# A minibinder against VgrG

The target was the type VI secretion system tip protein VgrG from Enterobacterales.

Target sequence: MSAKERFFKKVQQNNDRTPPGKNSVEAEIRLFRLRMDALAQQISQWFAESSIEVILSTKHIHDLSTIGYSLSSGICRYDITAIRLQNGDRSVSITPEQFCCETETGRVVMQATAPGFSQVFYLSMAPETGWFIRRERQSVKENAIMTEDLFFQAVDCLA

Starting binder: SRDRKIAIILKKIIKILIKIMKIAIEFGIKGEIFEILEEFFEIMVDIFEYLMKRDKSGKNEKILREVRELLIKYQSLLNKLERIQ

Predicted starting complex, target first:
């Protein structure tokens, strides 16, 4: 390796030290948007030939959870997919709310509603393509990986 | 300064609207009040951004941090109100 090659390899390595937080947050928000789109596709496939209607909408978020005072405004504005499942007077909404919530990333609220029944779950992004799920009154350490089985347990009121 | 006065007024408005929203949540009142509070949130966030961009020296850092914390609380309550049937 020549001195020239060593020099520019060092320059590249030094440039890889971008300030943490700024680029990471923007990339994580793009990931959050993609993960909601993927979840919407999966849910649409699960209910494609059923009487349960899958309604997709776009929610515009003003996200104050992202960055502190010293960086711009700390506000990120983005559009993200929200999901509603409808079966007569029974419904489940799956609505993203903010990117950061204390120790969780990608906070999404799932609300299941039927006559005389209401239950709320929190979803958050898990590694790779997974989602954590917990009931509203549970702590973060009680998160479980949202398997297909747990998802269908959560939306059981639609049946 | 003018910007500091605006920030103090904004802080007071957010506190009043938080009290109103807590009452709405307690009594299960939604409908048009939710849409109105949502519109206030957007306006207040725009005002906050304006003040943040003007505060290049950081002279108003403390009051602006207080406003940000109240806006985060406001948004959390707005999400709770949205979920009420």
């Amino acid at each position: 390796m020549s001195a020239k090659e060593r020099f520019f390899k060092k320059v590249q390595q030094n440039n890889d030290r971008t300030p943490p937080g700024k680029n990471s947050v923007e990339a994580e928000i793009r990931l959050f948007r993609l993960r909601m789109d993927a979840l919407a596709q999966q849910i649409s496939q699960w209910f494609a030939e059923s009487s349960i209607e899958v309604i997709l909408s776009t929610k515009h978020i003003h996200d104050l959870s992202t960055i502190g005072y010293s960086l711009s405004s700390g506000i990120c504005r983005y559009d993200i997919t929200a999901i509603r499942l409808q079966n007569g007077d029974r419904s489940v909404s799956i609505t993203p709310e903010q990117f950061c919530c204390e120790t969780e990333t990608g906070r999404v609220v799932m609300q299941a509603t039927a006559p005389g029944f209401s239950q709320v779950f929190y979803l958050s992004m898990a590694p790779e393509t997974g989602w954590f799920i917990r009931r509203e009154r549970q702590s973060v350490k009680e998160n479980a990986i949202m398997t297909e089985d747990l998802f269908f347990q959560a939306v059981d009121c639609l049946a | 300064s003018r910007d500091r006065k605006i920030a103090i007024i904004l802080k007071k408005i957010i506190k009043i609207l938080i009290k109103i929203m807590k009452i709405a949540i307690e009594f299960g009142i939604k409908g048009e009040i939710f849409e109105i509070l949502e519109e206030f949130f957007e306006i207040m966030v725009d005002i906050f951004e304006y003040l943040m961009k003007r505060d290049k020296s950081g002279k108003n850092e403390k009051i602006l941090r207080e406003v940000r914390e109240l806006l985060i609380k406001y948004q959390s309550l707005l999400n709770k109100l949205e979920r009420i049937q």

All structures were computed, and each verdict on binding was a prediction drawn from the modelled interface, not a measurement.

## Helices 2 and 3

The first variant made the replacement Ser76→Arg in binder helix 3, which was expected to help. Serine had made no lasting contact, whereas the longer arginine hydrogen-bonded to target Gln98 and lay against target Arg107, despite their shared positive charge. Binder Asn79 also gained a hydrogen bond to target Lys59. The added reach probably explained the benefit, and this variant became the incumbent, the base for further replacements.

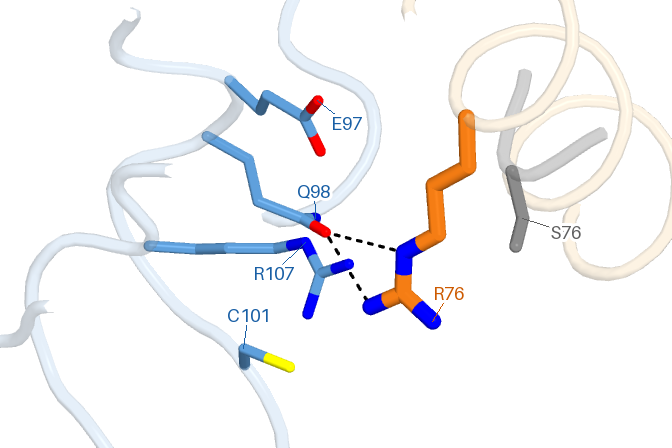
Ser76→Arg, with the old side chain in gray, the new one in orange, and target Glu97, Gln98, Cys101 and Arg107 in blue. Only one of the repeated predictions is pictured each time, with dashes for its possible hydrogen bonds; the description keeps to bonds found in a majority of the models.

Two charge reversals, Glu49→Lys in helix 2 and Arg68→Glu in helix 3, were expected to hurt badly. In the incumbent, Glu49 formed a salt bridge with target Arg77, and Arg68 hydrogen-bonded to the backbone of target Leu64. Lysine would likely repel Arg77, and glutamate could not donate that hydrogen bond. The variant could not be placed reliably on the target, however, so both explanations remained guesses.

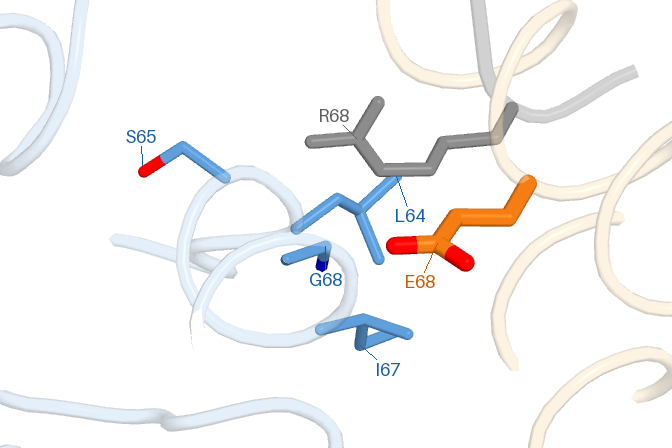
Arg68→Glu beside target Leu64, Ser65, Ile67 and Gly68.

Combining Phe48→Ala, Asn79→His and Glu82→Asp was expected to hurt. Alanine gave up the phenyl ring's contacts with Leu64, Ile67 and Ile75, a hydrophobic loop patch on the target. His79 stayed against target Glu97 but lost the hydrogen bond to target Lys59, which Glu82 had grazed and the shorter Asp82 no longer reached. This variant alone could not show which loss mattered.

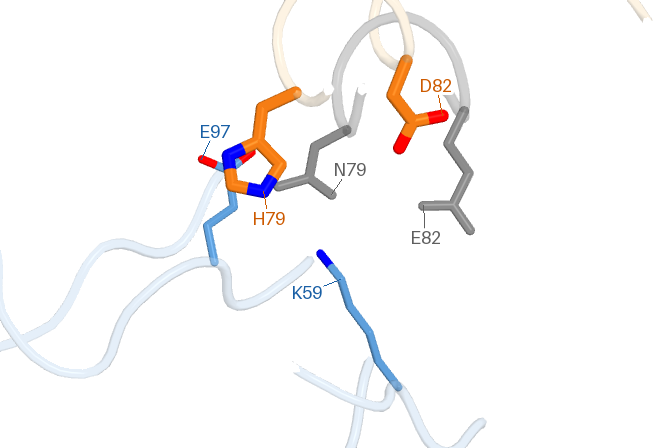
Asn79→His and Glu82→Asp near target Lys59 and Glu97.

The next variant paired Val45→Arg with Arg76→Lys, and the expected harm was large. Val45 had sat at the edge of target Leu64, Ile75 and Arg77, where a long cation might crowd the patch and meet a like charge. Lysine might also have failed to reproduce Arg76's bond to target Gln98. No trustworthy model of the complex emerged to check either idea.

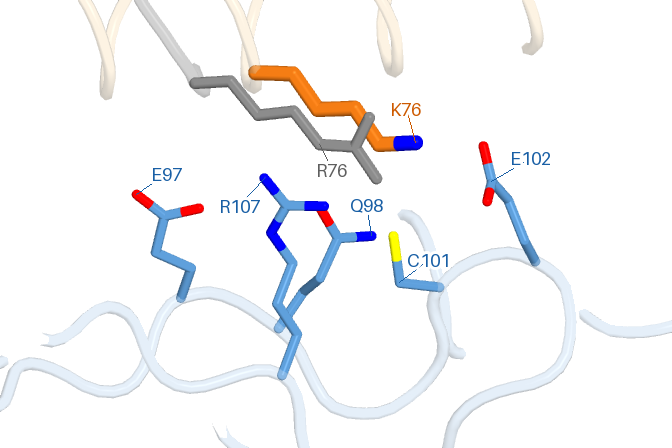
Arg76→Lys with target Glu97, Gln98, Cys101, Glu102 and Arg107.

On its own, Phe48→Ala was expected to make little difference, and the incumbent stayed. The ring's hydrophobic contacts vanished again and binder Phe41 left target Leu64, while binder Gln85 met target Thr113. The ring therefore seemed dispensable, which pointed to position 79 or 82 as the trouble in the earlier triple replacement.

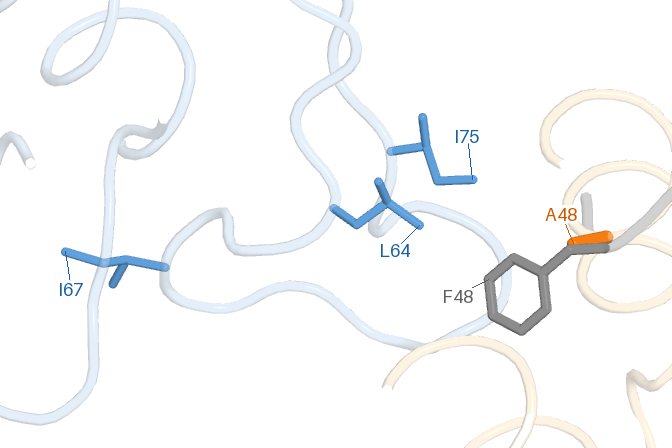
Phe48→Ala facing target Leu64, Ile67 and Ile75.

Asn79→Glu, in helix 3, was expected to hurt. It turned the hydrogen bond with target Lys59 into a salt bridge, but also set a negative charge beside target Glu97, and binder Leu71 lost touch with target Leu64. Repulsion plausibly outweighed the new ion pair at a site flanked by both charges.

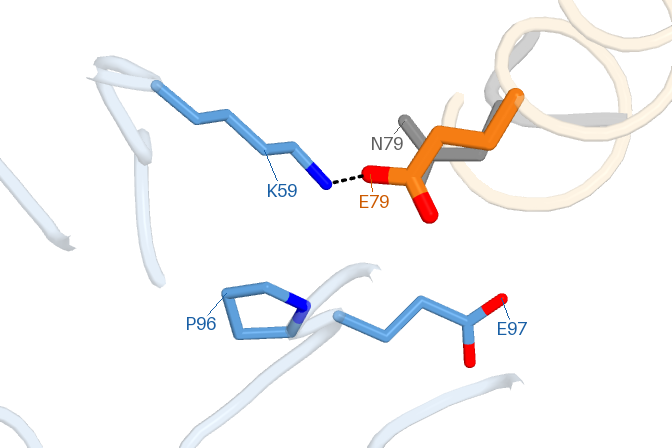
Asn79→Glu among target Lys59, Pro96 and Glu97.

Together, Phe48→Trp and Arg68→Tyr were expected neither to help nor to hurt, and were not kept. Tryptophan touched target Ile67 and Ile75 but not Leu64, while tyrosine preserved arginine's bond to the Leu64 backbone and its contact with Ile67. The binder shifted, bringing its Val45 onto target Leu64 and its Leu71 off it, and breaking Arg76's bond to target Gln98. Gains and losses may have cancelled.

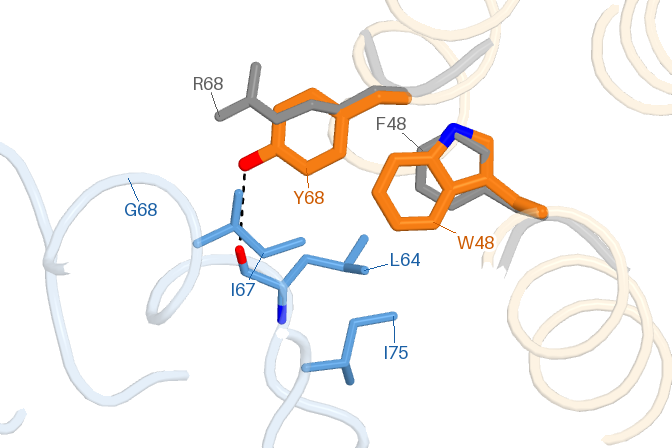
Arg68→Tyr and Phe48→Trp near target Leu64, Ile67, Gly68 and Ile75, with the old binder overlaid on the new pose.

A variant carrying Leu71→Ser, Ile72→Tyr and Arg76→His was expected to hurt binding. Tyr72 added hydrogen bonds to the backbone of target Leu64 and Ser65, but Ser71 only brushed Leu64, and His76 lost the bond to target Gln98. The new bonds apparently could not make up for the shorter side chains, though the three effects were not separated.

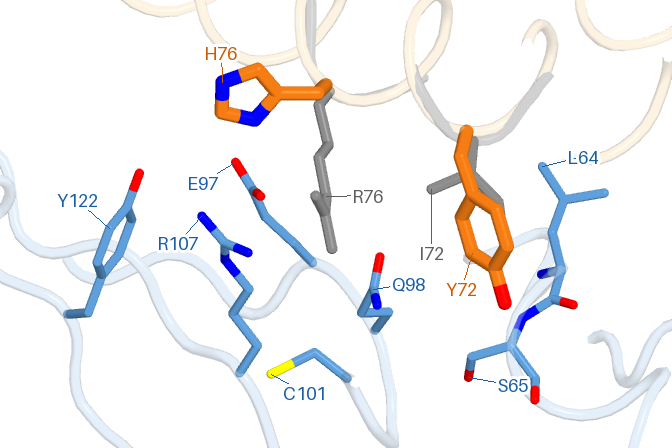
Ile72→Tyr and Arg76→His with target Leu64, Ser65, Glu97, Gln98, Arg107 and Tyr122.

## The rim of the interface

Gly28→Lys in a binder loop came with Arg65→Tyr in helix 3, a pairing expected to help. Neither original residue had engaged the target consistently, and nor did Lys28, but Tyr65 rested against target Lys4. An aromatic ring can lie favorably along a lysine side chain, although an indirect effect of the loop replacement could not be excluded. Both passed into the new incumbent.

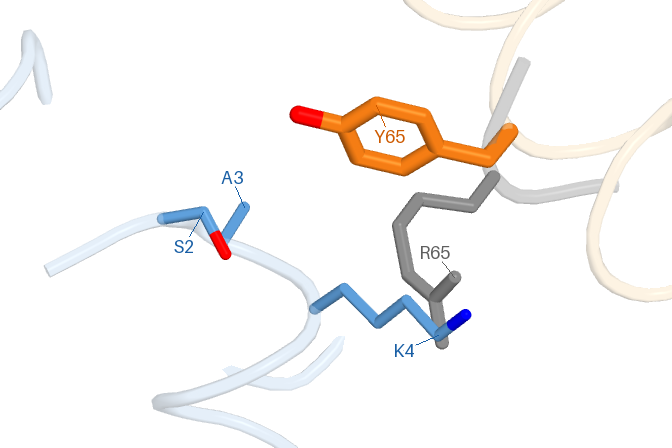
Arg65→Tyr beside target Ser2, Ala3 and Lys4.

## In and around the face opposite target His62 and Leu64

With Leu71→Pro, binding was expected to suffer. Proline still touched target Leu64, but the binder moved. Its Arg68 lost the bond to the Leu64 backbone, Phe48 left Leu64, and Glu49 left target Ile75. New contacts, including a hydrogen bond from binder Glu42 to target His62, did not compensate. Lacking a backbone amide hydrogen, proline probably distorted helix 3.

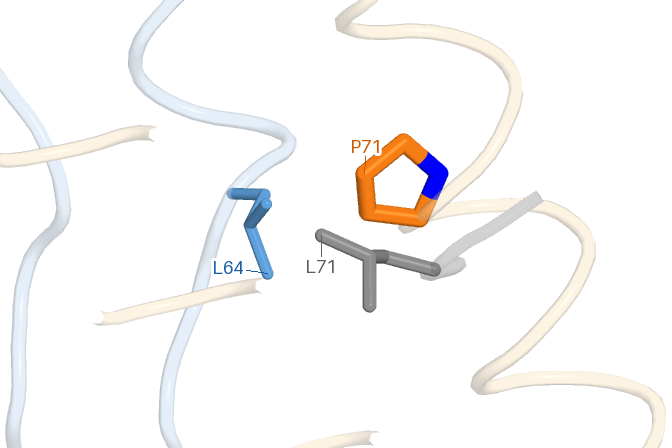
Leu71→Pro next to target Leu64.

Met21→Leu, Leu37→Asn and Phe41→Tyr were jointly expected to help, and all entered the incumbent. Only position 41 contacted the target: tyrosine stayed against His62 and added a hydrogen bond to its backbone, while leaving Leu64. Binder Val45 and Arg68 closed onto Leu64 instead. Binder Gln75 moved its hydrogen bond from the backbone of His62 to that of target Glu97, and binder Arg83 lost its salt bridge to Glu97. The tyrosine hydroxyl was a plausible source of the gain, but was not tested alone.

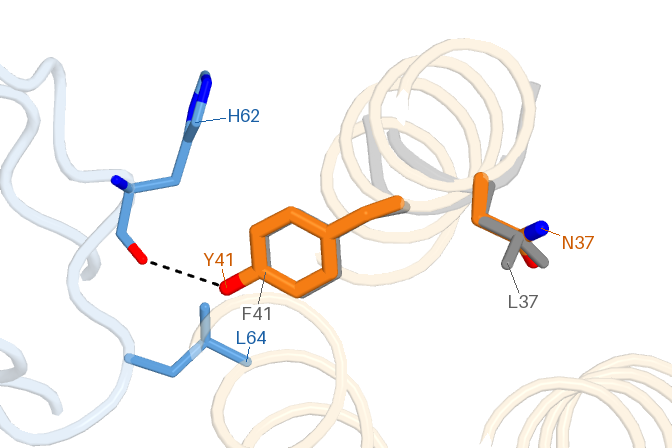
Phe41→Tyr and Leu37→Asn with target His62 and Leu64.

The expected effect of Arg68→Met was about neutral, so arginine stayed. Methionine kept the nonpolar contacts with target Leu64 and Ile67 but lost the backbone hydrogen bond, while binder Arg83 gained contact with target Val109. In this setting the bond appeared expendable.

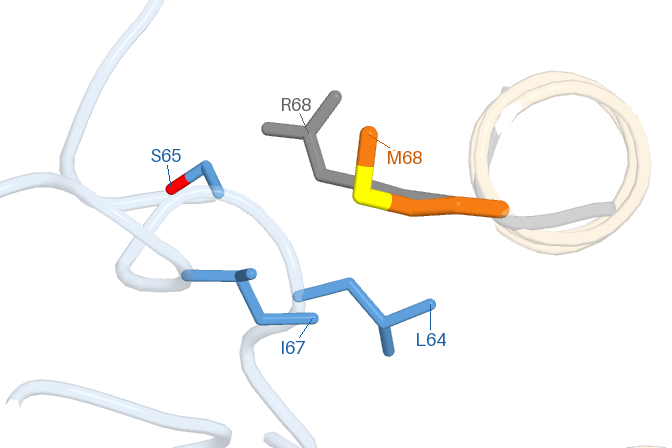
Arg68→Met near target Leu64, Ser65 and Ile67.

Next came Phe48→Gln, which was expected to help and was carried forward. Glutamine only skimmed target Leu64 and Ile75, but binder Tyr41 now reached Leu64, and binder Val45 reached target His62 and Ile75. Losing the ring may have let helix 2 settle differently. Yet alanine had brought no benefit in an earlier incumbent, so smaller size alone did not explain the result.

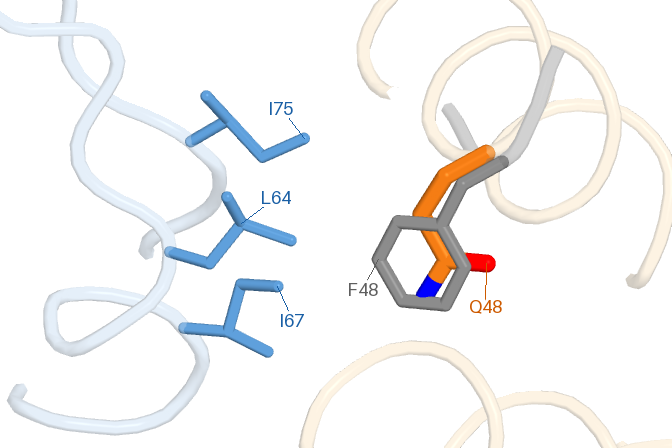
Phe48→Gln facing target Leu64, Ile67 and Ile75.

Glu35→Tyr, in helix 2, was expected to leave binding much as it was and was not adopted. Neither side chain made a persistent contact with the target.

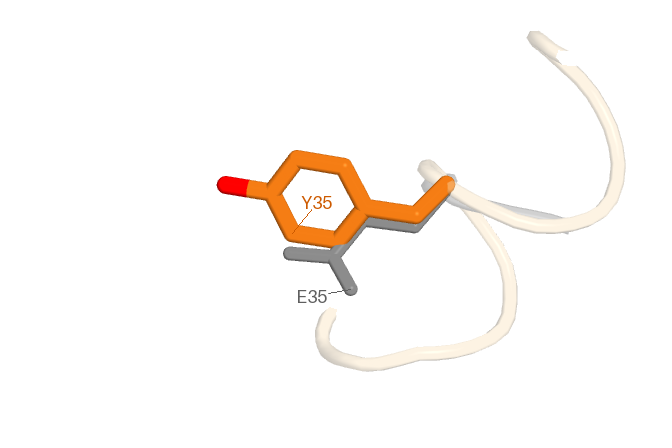
Glu35→Tyr, with no target residue near enough to draw.

Arg68→Met was then made in the incumbent carrying Gln48, where it was expected to hurt severely. As before, methionine lay against target Leu64 and Ile67 without the backbone hydrogen bond, and this time binder Val45 also lost target His62. The two backgrounds differed only at position 48, suggesting that arginine's bond mattered more once the phenyl ring no longer held the same target loop.

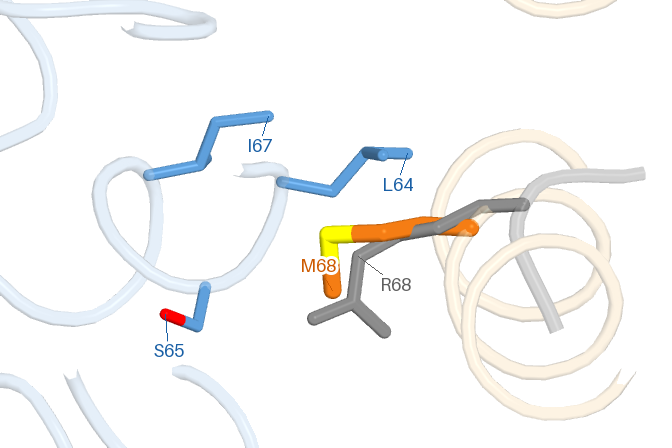
Arg68→Met shown with target Leu64, Ser65 and Ile67.

## The whole interface

The best design carried Met21→Leu, Gly28→Lys, Leu37→Asn, Phe41→Tyr, Phe48→Gln, Arg65→Tyr and Ser76→Arg. Together these were expected to help greatly relative to the start, and the interface was modelled with confidence.

Final binder: SRDRKIAIILKKIIKILIKILKIAIEFKIKGEIFEINEEFYEIMVDIQEYLMKRDKSGKNEKILYEVRELLIKYQRLLNKLERIQ

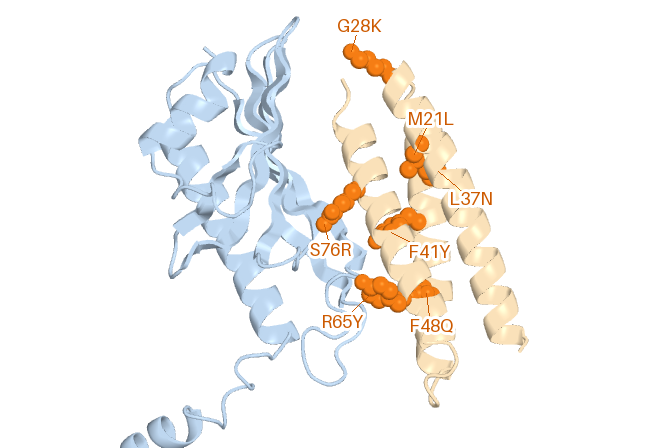
The final complex, with the target in pale blue, the binder in pale orange, and side chains that differ from the start as orange spheres.

The predictions favored a binder that covered target Leu64, Ile67 and Ile75 with nonpolar side chains at 45, 52, 71 and 72. Around these, binder Tyr41 and Arg68 hydrogen-bonded to the target backbone, and acidic residues at 46 and 49 paired with target Arg77. Glutamine was preferred to phenylalanine at 48, with Arg68 retained. Along the target's strands, the predictions favored arginine at 76, reaching target Glu97 and Gln98, and neutral asparagine at 79, between target Lys59 and Glu97. Binder Glu82, Arg83 and Gln85 extended this polar surface to target Lys59, Gln111 and Ser91.

The predictions disfavored proline at 71, an acid at 79, and methionine at 68 alongside Gln48. Reversed charges at 49 and 68, arginine at 45, serine at 71, and lysine or histidine at 76 also looked best avoided, although each was tried only in combination.